# Fitting a minibinder to a transferase surface

The binder covers a helical stretch of a transferase from Pseudomonadota, where aromatic and aliphatic side chains lie alongside arginines. Neighbouring loops add more hydrophobic surface and a pair of lysines.

Target sequence: MKPLFMNNRMFLWFVSFRHTMVGLRTLYLRKVYGMNLHPSVRISFKSHVDKTNPKGVVIGEDTVVAFNVTILAHDWATERYGAQNKITTTIGKKCFIGCGAIIMPDITIGDEVIVASGAVVTKDVPSHSLIGGNPARIIRSGIRTKSYGRLIDNDHATQSLAAKSVAG

Starting binder, 69 residues: GISFVEPVFIFFAILDTKDDDIKDKNIDLVKDDPSAKKTVILAGLVEAMEQGDEESFKLYERIVSKLGN

Structure prediction before any mutation:
């Protein structure tokens, strides 16, 4: 959203600087916290990626994490003692994690998954899924995405997947 | 480029801690470098403009208060 008092040149500069900071945040999380992020991962500043067990956070190529997302990679029952934490939370390639989503610990999300805004992901998600709700469930299967989790719109495939999801 | 990577990382450290004393120590890391000061102030402004909430404006004001003079 563009502030009313900001001209187009100022707005483009603000967007460019913000994108640079987002890229530096991925580098920062990788180098300072040791998170297992592909360098192309984009995580909004407002998202809360687990800093208690940061090496348990795994996110694949070209995935975008929108704002106000929470990604957990620790369990309070095992973490409060400083115990070795083997929990990993994995998100695959070309996913889009919608704003306000919560990814519970010990979850594997496959490739080309779209998590709808506000979803609470409590179980593993197969690749090529559009999921939503609390608790999240599969809304569509067999979706395809391009870089940064952008849905590839294919009316034939979409109609087939919608019919399959209703039948199941 | 590379010339502002360290101050941006310092800003992320400021953002990631809830302890005010640790925030202040991190802000103080850039107080003697005019370029780093400007970068951290700008990063704080970007955060405040995106968030729009009281906490983000308070953080921005804290940064400017310590670095602006």
């Amino acid at each position: 959203m563009k502030p009313l008092f900001m001209n187009n040149r100022m707005f483009l500069w603000f967007v460019s600087f913000r994108h640079t900071m987002v890229g530096l945040r991925t580098l920062y999380l990788r180098k300072v916290y040791g998170m297992n992020l592909h360098p192309s991962v984009r995580i909004s500043f407002k998202s809360h990626v687990d800093k208690t067990n940061p090496k348990g956070v795994v996110i694949g190529e070209d995935t975008v994490v929108a704002f106000n997302v929470t990604i957990l990679a620790h369990d309070w029952a095992t973490e409060r003692y400083g115990a070795q934490n083997k929990i990993t939370t994995t998100i695959g390639k070309k996913c889009f994690i919608g704003c306000g989503a919560i990814i519970m610990p010990d979850i594997t999300i496959g490739d080309e998954v779209i998590v709808a805004s506000g979803a609470v992901v409590t179980k593993d998600v197969p690749s090529h899924s559009l999921i939503g709700g609390n608790p999240a469930r599969i809304i569509r299967s067999g979706i395809r995405t391009k870089s940064y989790g952008r849905l590839i719109d294919n009316d034939h495939a979409t109609q087939s997947l919608a019919a399959k999801s209703v039948a199941g | 480029g590379i010339s502002f990577v360290e101050p941006v990382f310092i800003f992320f450290a400021i953002l990631d801690t809830k302890d005010d004393d640790i925030k202040d120590k991190n802000i103080d890391l850039v107080k003697d470098d005019p370029s780093a000061k400007k970068t951290v102030i700008l990063a704080g402004l970007v955060e405040a403009m995106e968030q729009g909430d009281e906490e983000s404006f308070k953080l921005y004001e804290r940064i400017v208060s310590k670095l602006g003079n």

The binder's first helix lies along target residues M21, L24, R25 and Y28, while its third covers W13, F14, F17 and R18 and reaches the target loop containing F45 and K46. Every structure and every effect on binding here comes from a computer prediction of the interface, not from measurement.

Each candidate is made from the best design so far, the incumbent, and compared with it. Substitutions always belong to the binder and carry forward only when a candidate becomes the incumbent.

## 1. V8Y, F12V and Q51D

In helix 1, V8 touches target L24, and F12 rests against target M21, L24, R25 and Y28. In helix 3, Q51 meets target K46. Would you expect V8Y, F12V and Q51D to help the binder engage?

No, they are predicted to hinder engagement. The candidate cannot be placed reliably on the target. Losing the broad F12 ring is a plausible cause, though any of the three could contribute.

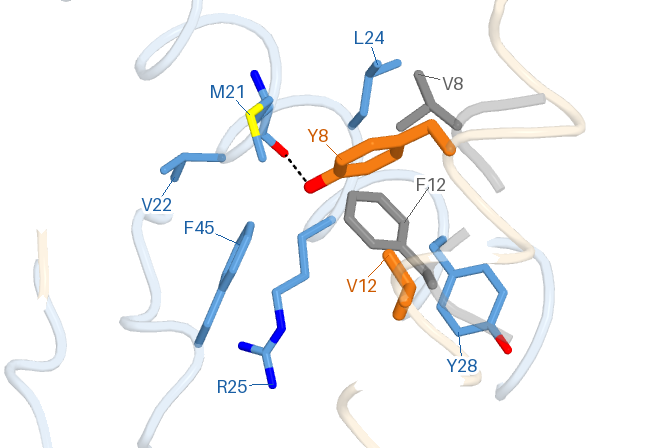
F12V and V8Y near target M21, L24, R25 and Y28, with old side chains in gray, new ones in orange and target residues in blue. Here and below, any dashes link polar atoms that lie close in one sampled model; the description keeps to bonds found in a majority of the models.

## 2. F11Y, F12W and L42I

Binder F11 and F12 both touch target M21, while L42 in helix 3 lies against target W13 and F17. What's the likely effect of F11Y, F12W and L42I?

A loss in predicted binding. Each substitution looks conservative, yet together they leave no dependable bound structure from which to read a cause.

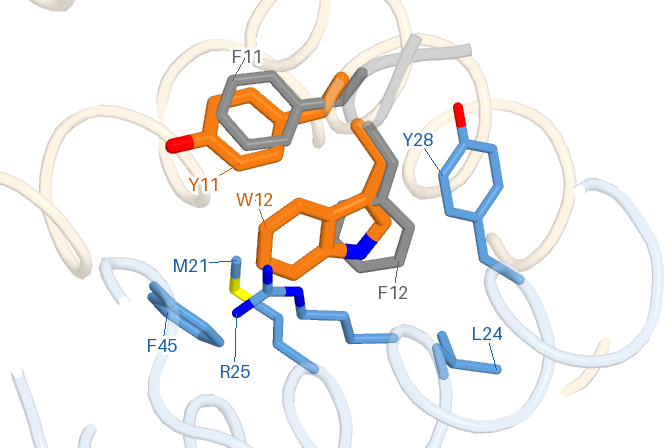
F12W and F11Y beside target M21, L24, R25 and Y28.

## 3. A43G, E47D and E50L

Along helix 3, A43 touches target M21, E47 grazes target F45, and E50 forms a salt bridge with target R18. Should you expect A43G, E47D and E50L to boost binding?

No, a decline is predicted, and the binder's position becomes uncertain. Leucine cannot keep the salt bridge and glycine tends to loosen helices, so either may play a part.

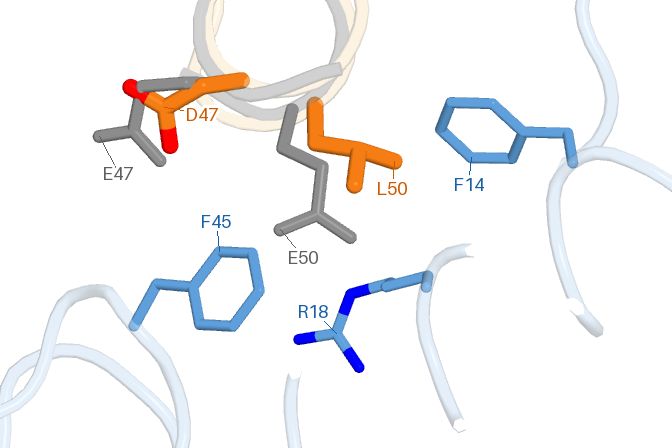
E50L and E47D, overlaid on the earlier design's pose, near target F14, R18 and F45.

## 4. A13P

Binder A13, in helix 1, only brushes target Y28. Would you expect A13P to help engagement?

No, modelled engagement is poorer, with no trustworthy arrangement of the two chains. Proline lacks the backbone hydrogen that a helix needs and probably distorts the segment carrying binder F12 and D16.

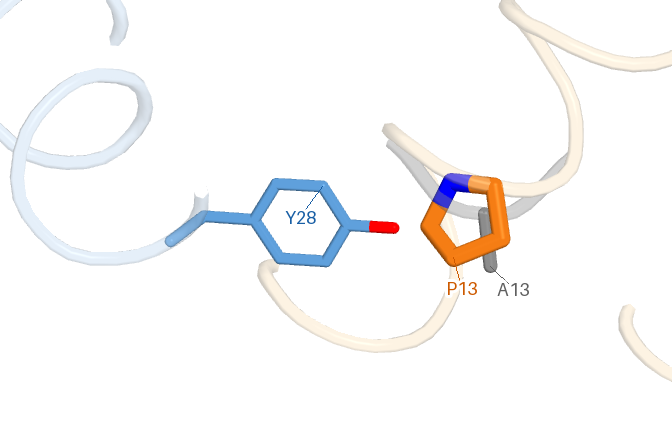
A13P, overlaid on the earlier design's pose, beside target Y28.

## 5. L15M and E50D

L15 in helix 1 hardly reaches target R25, whereas binder E50 pairs with target R18. What's the likely effect of L15M and E50D?

A predicted gain in binding, and this candidate becomes the incumbent. M15 settles against target F45, and the shorter D50 keeps the salt bridge. Flexible methionine may help by reaching the aromatic loop residue, but the two contributions cannot be separated.

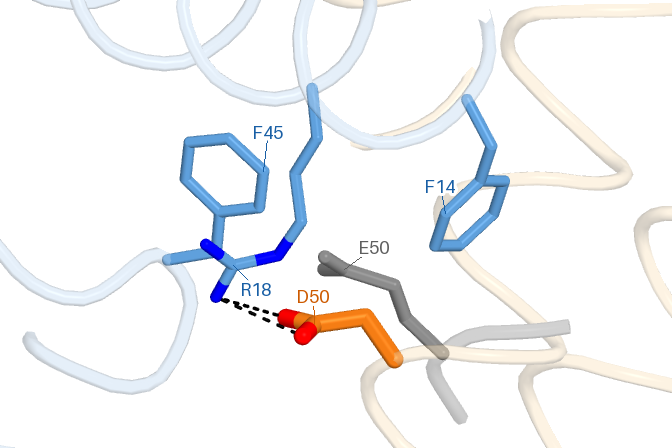
E50D with target F14, R18 and F45.

## 6. A43S

In the incumbent, A43 sits against target F17 and M21. Should you expect A43S to boost binding?

No, expect a steep decline in computed binding. A hydroxyl could be awkward among these nonpolar groups, but with the binder's placement unresolved, no contacts explain so large an effect.

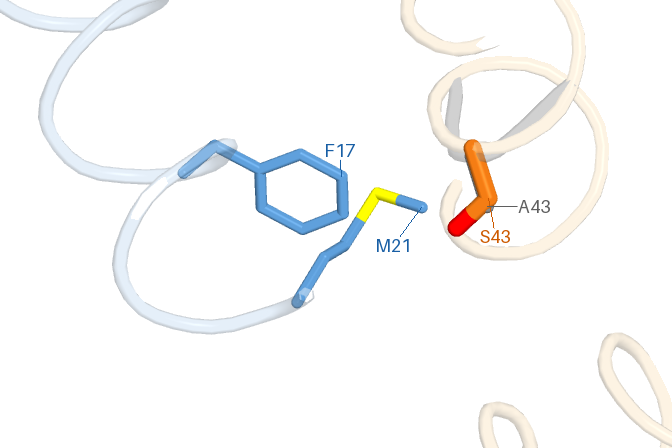
A43S, overlaid on the earlier design's pose, near target F17 and M21.

## 7. E47L

Binder E47 now leans on F45 in the target loop. Would you expect E47L to help engagement?

Yes, it is predicted to help greatly, and it carries forward. L47 also contacts F45, while elsewhere binder D16 loses its hydrogen bond to target Y28. The likely benefit is a better chemical match: leucine covers an aromatic ring without the cost of drawing a charged group away from water.

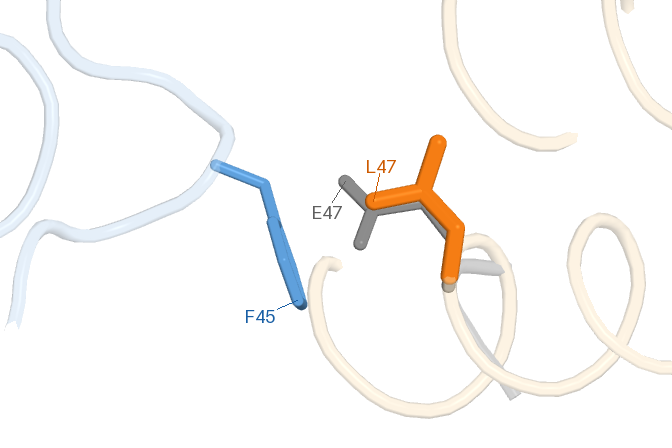
E47L next to target F45.

## 8. A43W

The methyl group of binder A43 touches target M21. What's the likely effect of A43W?

A large loss in predicted binding. Tryptophan reaches target F17, M21 and L24, but binder F4, V5 and F11 lose contact with target T20, L24 and M21, respectively. The bulky ring seems to make its own contacts at the expense of helix 1.

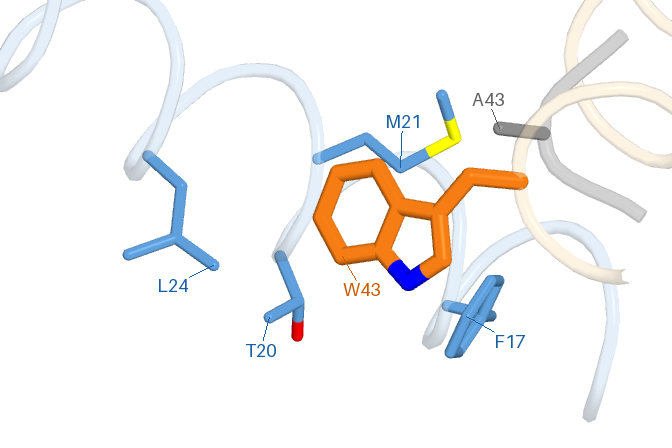
A43W among target F17, T20, M21 and L24.

## 9. V46L and L47T

In helix 3, V46 nestles among target F14, F17, R18 and M21, and L47 covers target F45. Should you expect V46L and L47T to boost binding?

No, a sharp decline is predicted. L46 touches target W13, F14 and F17 but leaves R18 and M21, and binder A43 also loses M21. T47 still meets F45. Leucine may shift the helix, and threonine offers less hydrophobic surface, so the blame may be shared.

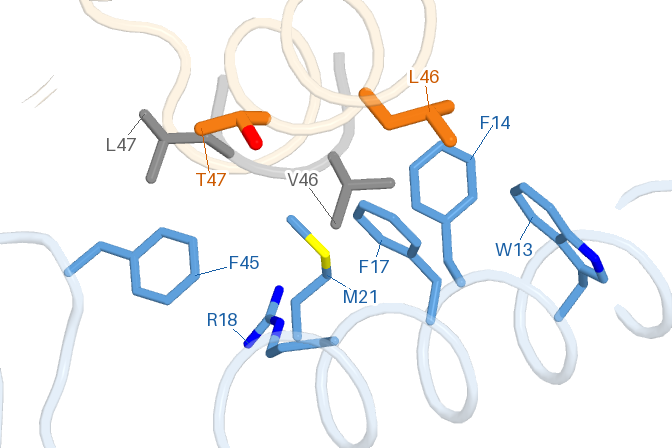
V46L and L47T with target W13, F14, F17, R18, M21 and F45.

## 10. A43K and Q51R

Binder A43 faces target M21, and binder Q51 lies against target K46. Would you expect A43K and Q51R to help engagement?

No, they are predicted to hinder it severely, and no reliable complex emerges. Lysine may be too long and too charged for its nonpolar surroundings, while arginine may repel K46.

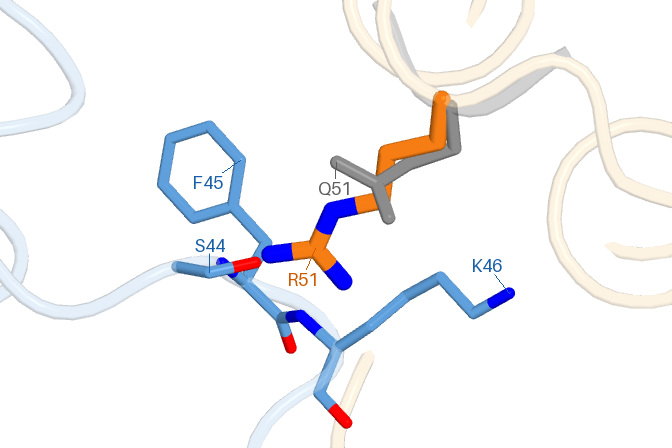
Q51R, overlaid on the earlier design's pose, near target S44, F45 and K46.

## 11. A43S

Binder A43 touches target M21 in an incumbent that now includes L47. What's the likely effect of A43S in this setting?

No real change in predicted binding, so the incumbent stays. Serine keeps the M21 contact, probably because it is nearly as small as alanine. Only E47L distinguishes this sequence from candidate 6, suggesting that tolerance for serine depends on the surrounding interface.

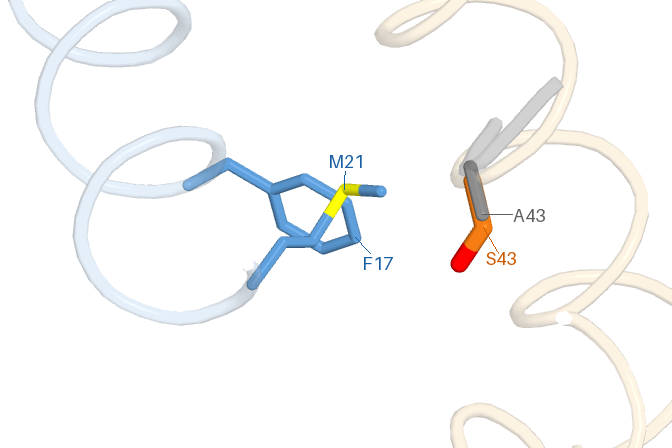
A43S beside target F17 and M21.

## 12. F11Y

F11 in helix 1 rests its ring on target M21. Should you expect F11Y to boost binding?

No, expect a large decline in modelled binding. Y11 still touches M21, but binder V46 loses that residue and binder M15 loses target F45. The added hydroxyl may disturb the fit where the two binder helices meet the target.

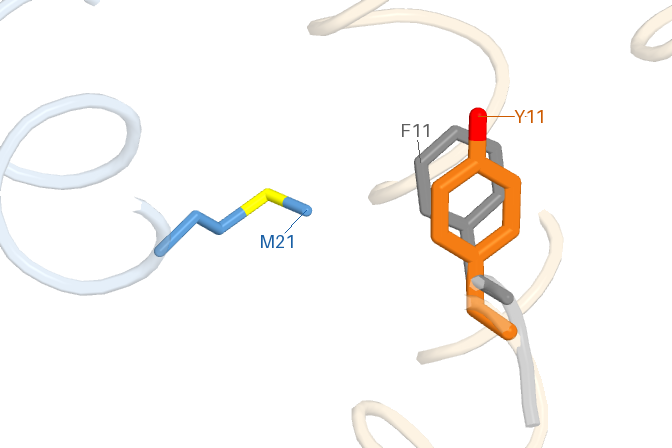
F11Y next to target M21.

## 13. M15Y and D16Y

In helix 1, M15 contacts target R25 and F45. Its neighbour D16 forms a salt bridge with R25, hydrogen-bonds to target Y33 and touches target K51. Would you expect M15Y and D16Y to help engagement?

No, predicted engagement is much weaker. Y15 only skims F45. Y16 hydrogen-bonds to R25 and touches target Y28, L29 and K51, but the salt bridge and the Y33 bond disappear, as does a salt bridge between binder D53 and target K46. The two large rings apparently fail to make up for the lost charge pairing.

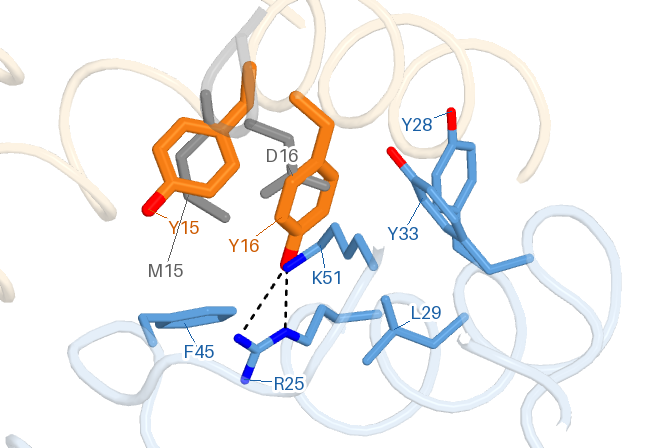
D16Y and M15Y among target R25, Y28, Y33, F45 and K51.

## 14. Q51Y

Binder Q51, late in helix 3, touches target K46. What's the likely effect of Q51Y?

Computed binding is essentially unchanged, and the substitution is not kept. Y51 hydrogen-bonds to target S44 and the backbone of target F45 and K46, and lies against F45, K46 and target F67. Meanwhile, binder F4 leaves target T20, and binder D16 loses its bond to target Y33. These gains and losses may cancel.

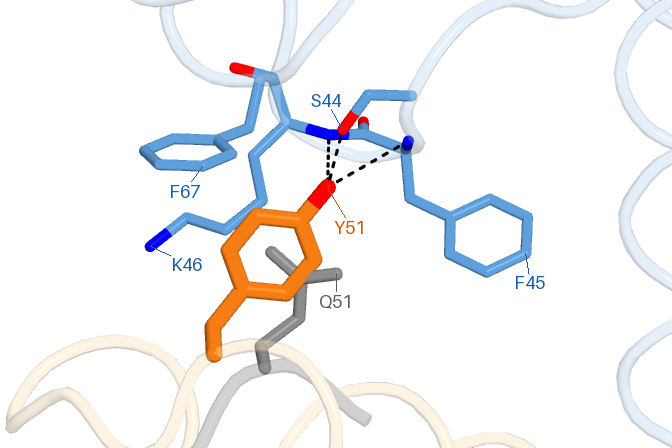
Q51Y with target S44, F45, K46 and F67.

## 15. P7A, N26L and A43S

Neither P7 in helix 1 nor N26 in helix 2 makes consistent contact with the target, while binder A43 meets target M21. Should you expect P7A, N26L and A43S to boost binding?

Yes, a boost is predicted, and all three carry forward. A7 and L26 likewise have no lasting target contact, and S43 keeps M21. Since A43S alone is neutral in candidate 11, the benefit probably involves one or both of the others. The contacts do not explain it, though alanine and leucine generally suit helices better than proline and asparagine.

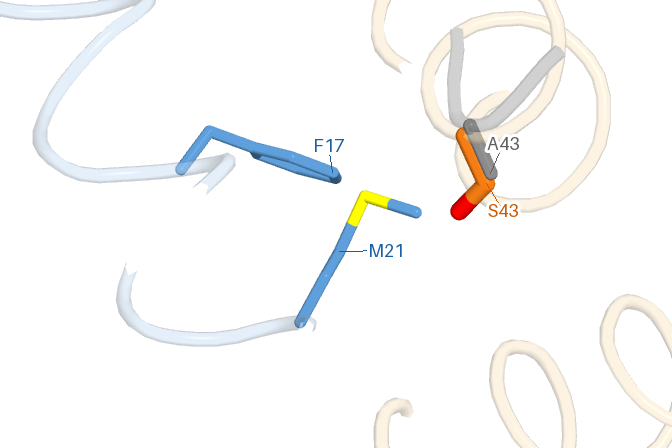
A43S facing target F17 and M21.

## 16. L42N

Binder L42 lies against the rings of target W13 and F17. Would you expect L42N to help engagement?

No, modelled engagement seems unaffected, and leucine stays. Asparagine touches the same two rings, which suggests that this position does not strictly need a hydrophobic side chain.

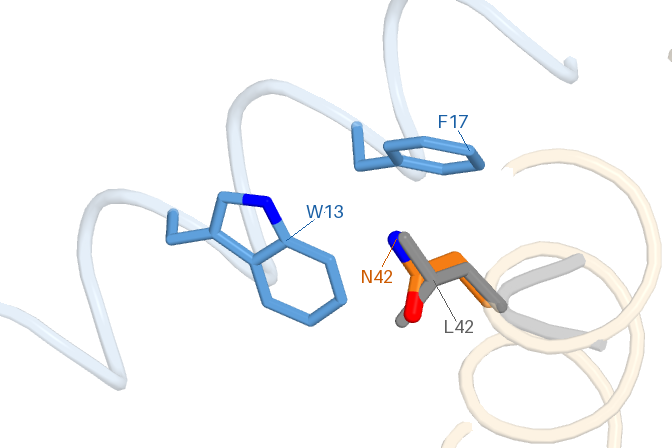
L42N beside target W13 and F17.

## 17. F12V, D16E and V46I

Binder F12 spans target M21, L24, R25, Y28 and F45. Binder D16 engages target R25, Y33 and K51, and binder V46 sits among target F14, F17, R18 and M21. What's the likely effect of F12V, D16E and V46I?

A heavy loss in predicted binding. V12 no longer reaches M21 or F45. E16 forms salt bridges with R25 and K51 but drops the Y33 hydrogen bond, while I46 keeps valine's partners. The missing ring is a reasonable suspect, as in candidate 1, but neither candidate isolates it.

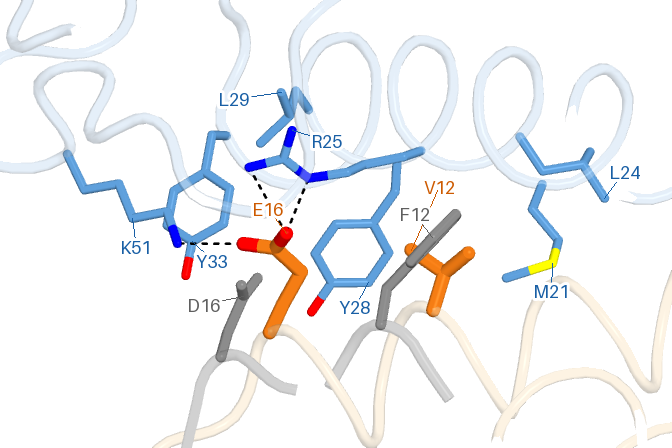
F12V and D16E among target M21, L24, R25, Y28, Y33 and K51.

## 18. D53F

D53, in a binder loop, forms a salt bridge with target K46. Should you expect D53F to boost binding?

No, the prediction is a decline. F53 rests against K46 and binder M15 gains contact with target R25, but the salt bridge is gone. This lysine appears better served by an opposite charge than by a hydrophobic ring.

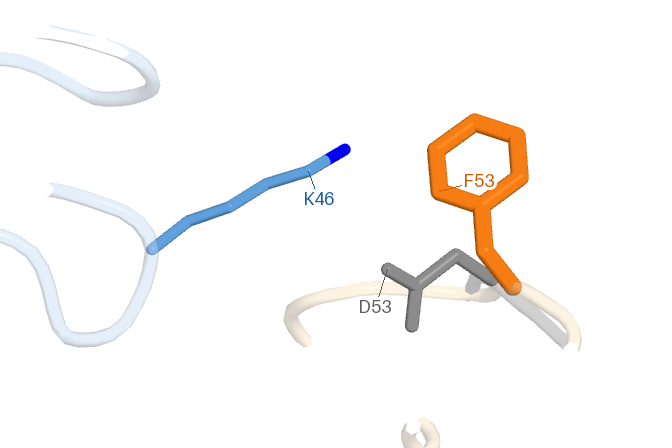
D53F next to target K46.

## 19. F4R, F11V and L42Q

In helix 1, F4 touches target F17 and T20, and F11 touches target M21. Binder L42 meets target W13 and F17. Would you expect F4R, F11V and L42Q to help engagement?

No, they are predicted to hinder it. R4 only grazes F17 and V11 has no consistent target contact, although Q42 keeps both partners. New contacts elsewhere, including a salt bridge from binder D16 to target K51, do not appear to compensate. Because position 42 tolerates asparagine, removing one or both rings is the likelier cause.

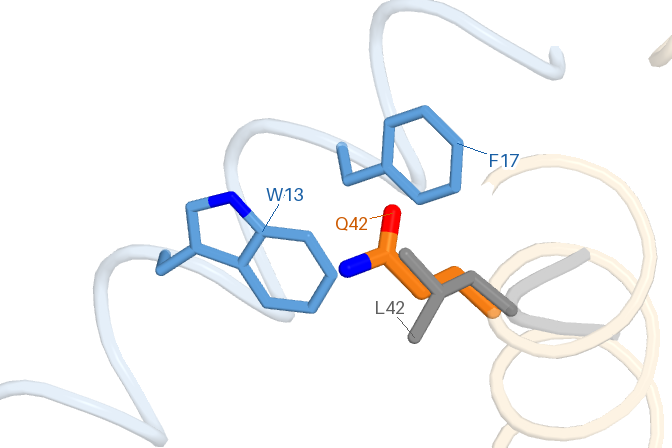
L42Q with target W13 and F17.

## The best design and what the target favors

Candidate 15 is the best overall, with a confidently modelled interface and far better predicted binding than the start. It carries P7A, L15M, N26L, A43S, E47L and E50D.

Its sequence: GISFVEAVFIFFAIMDTKDDDIKDKLIDLVKDDPSAKKTVILSGLVLAMDQGDEESFKLYERIVSKLGN

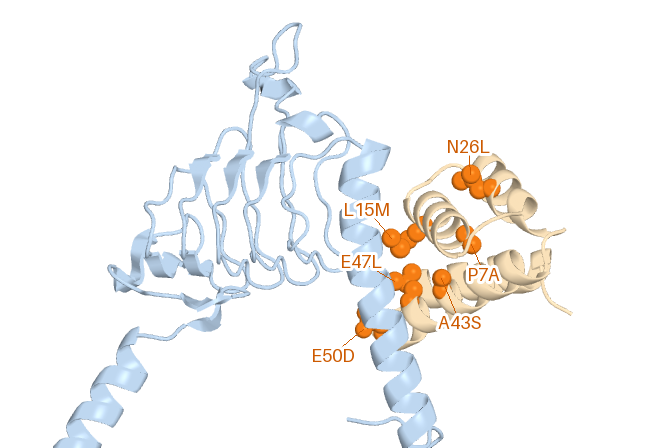
The whole final complex, with the target in pale blue, the binder in pale orange and side chains that differ from the start as orange spheres.

The predictions favor a closely fitted hydrophobic center. On binder helix 1, phenylalanines at 4, 9, 11 and 12 cover the target's helical surface from F17 to V32, with binder F11 and F12 both on target M21. On helix 3, valine at 46 fits among target F14, F17, R18 and M21, and leucine at 47, against target F45, gives the clearest predicted gain from a single substitution. Binder position 43 is best kept small, with alanine or, once L47 is present, serine.

Around this center, the predictions favor acidic side chains opposite the target's positive charges: binder D16, D50 and D53 pair with target R25, R18 and K46, respectively. There is more latitude at binder positions 42 and 51, which accept asparagine and tyrosine, respectively, and helix-forming residues away from the interface may also help.

The predictions argue against proline at binder position 13, tryptophan at 43, tyrosine at 11 and phenylalanine in place of the acid at 53. Removing the helix 1 rings or enlarging binder V46 also looks unfavorable, though that evidence comes only from combined substitutions. Extra contacts from a larger side chain bring no predicted benefit in the candidates where they displace contacts that the binder already makes.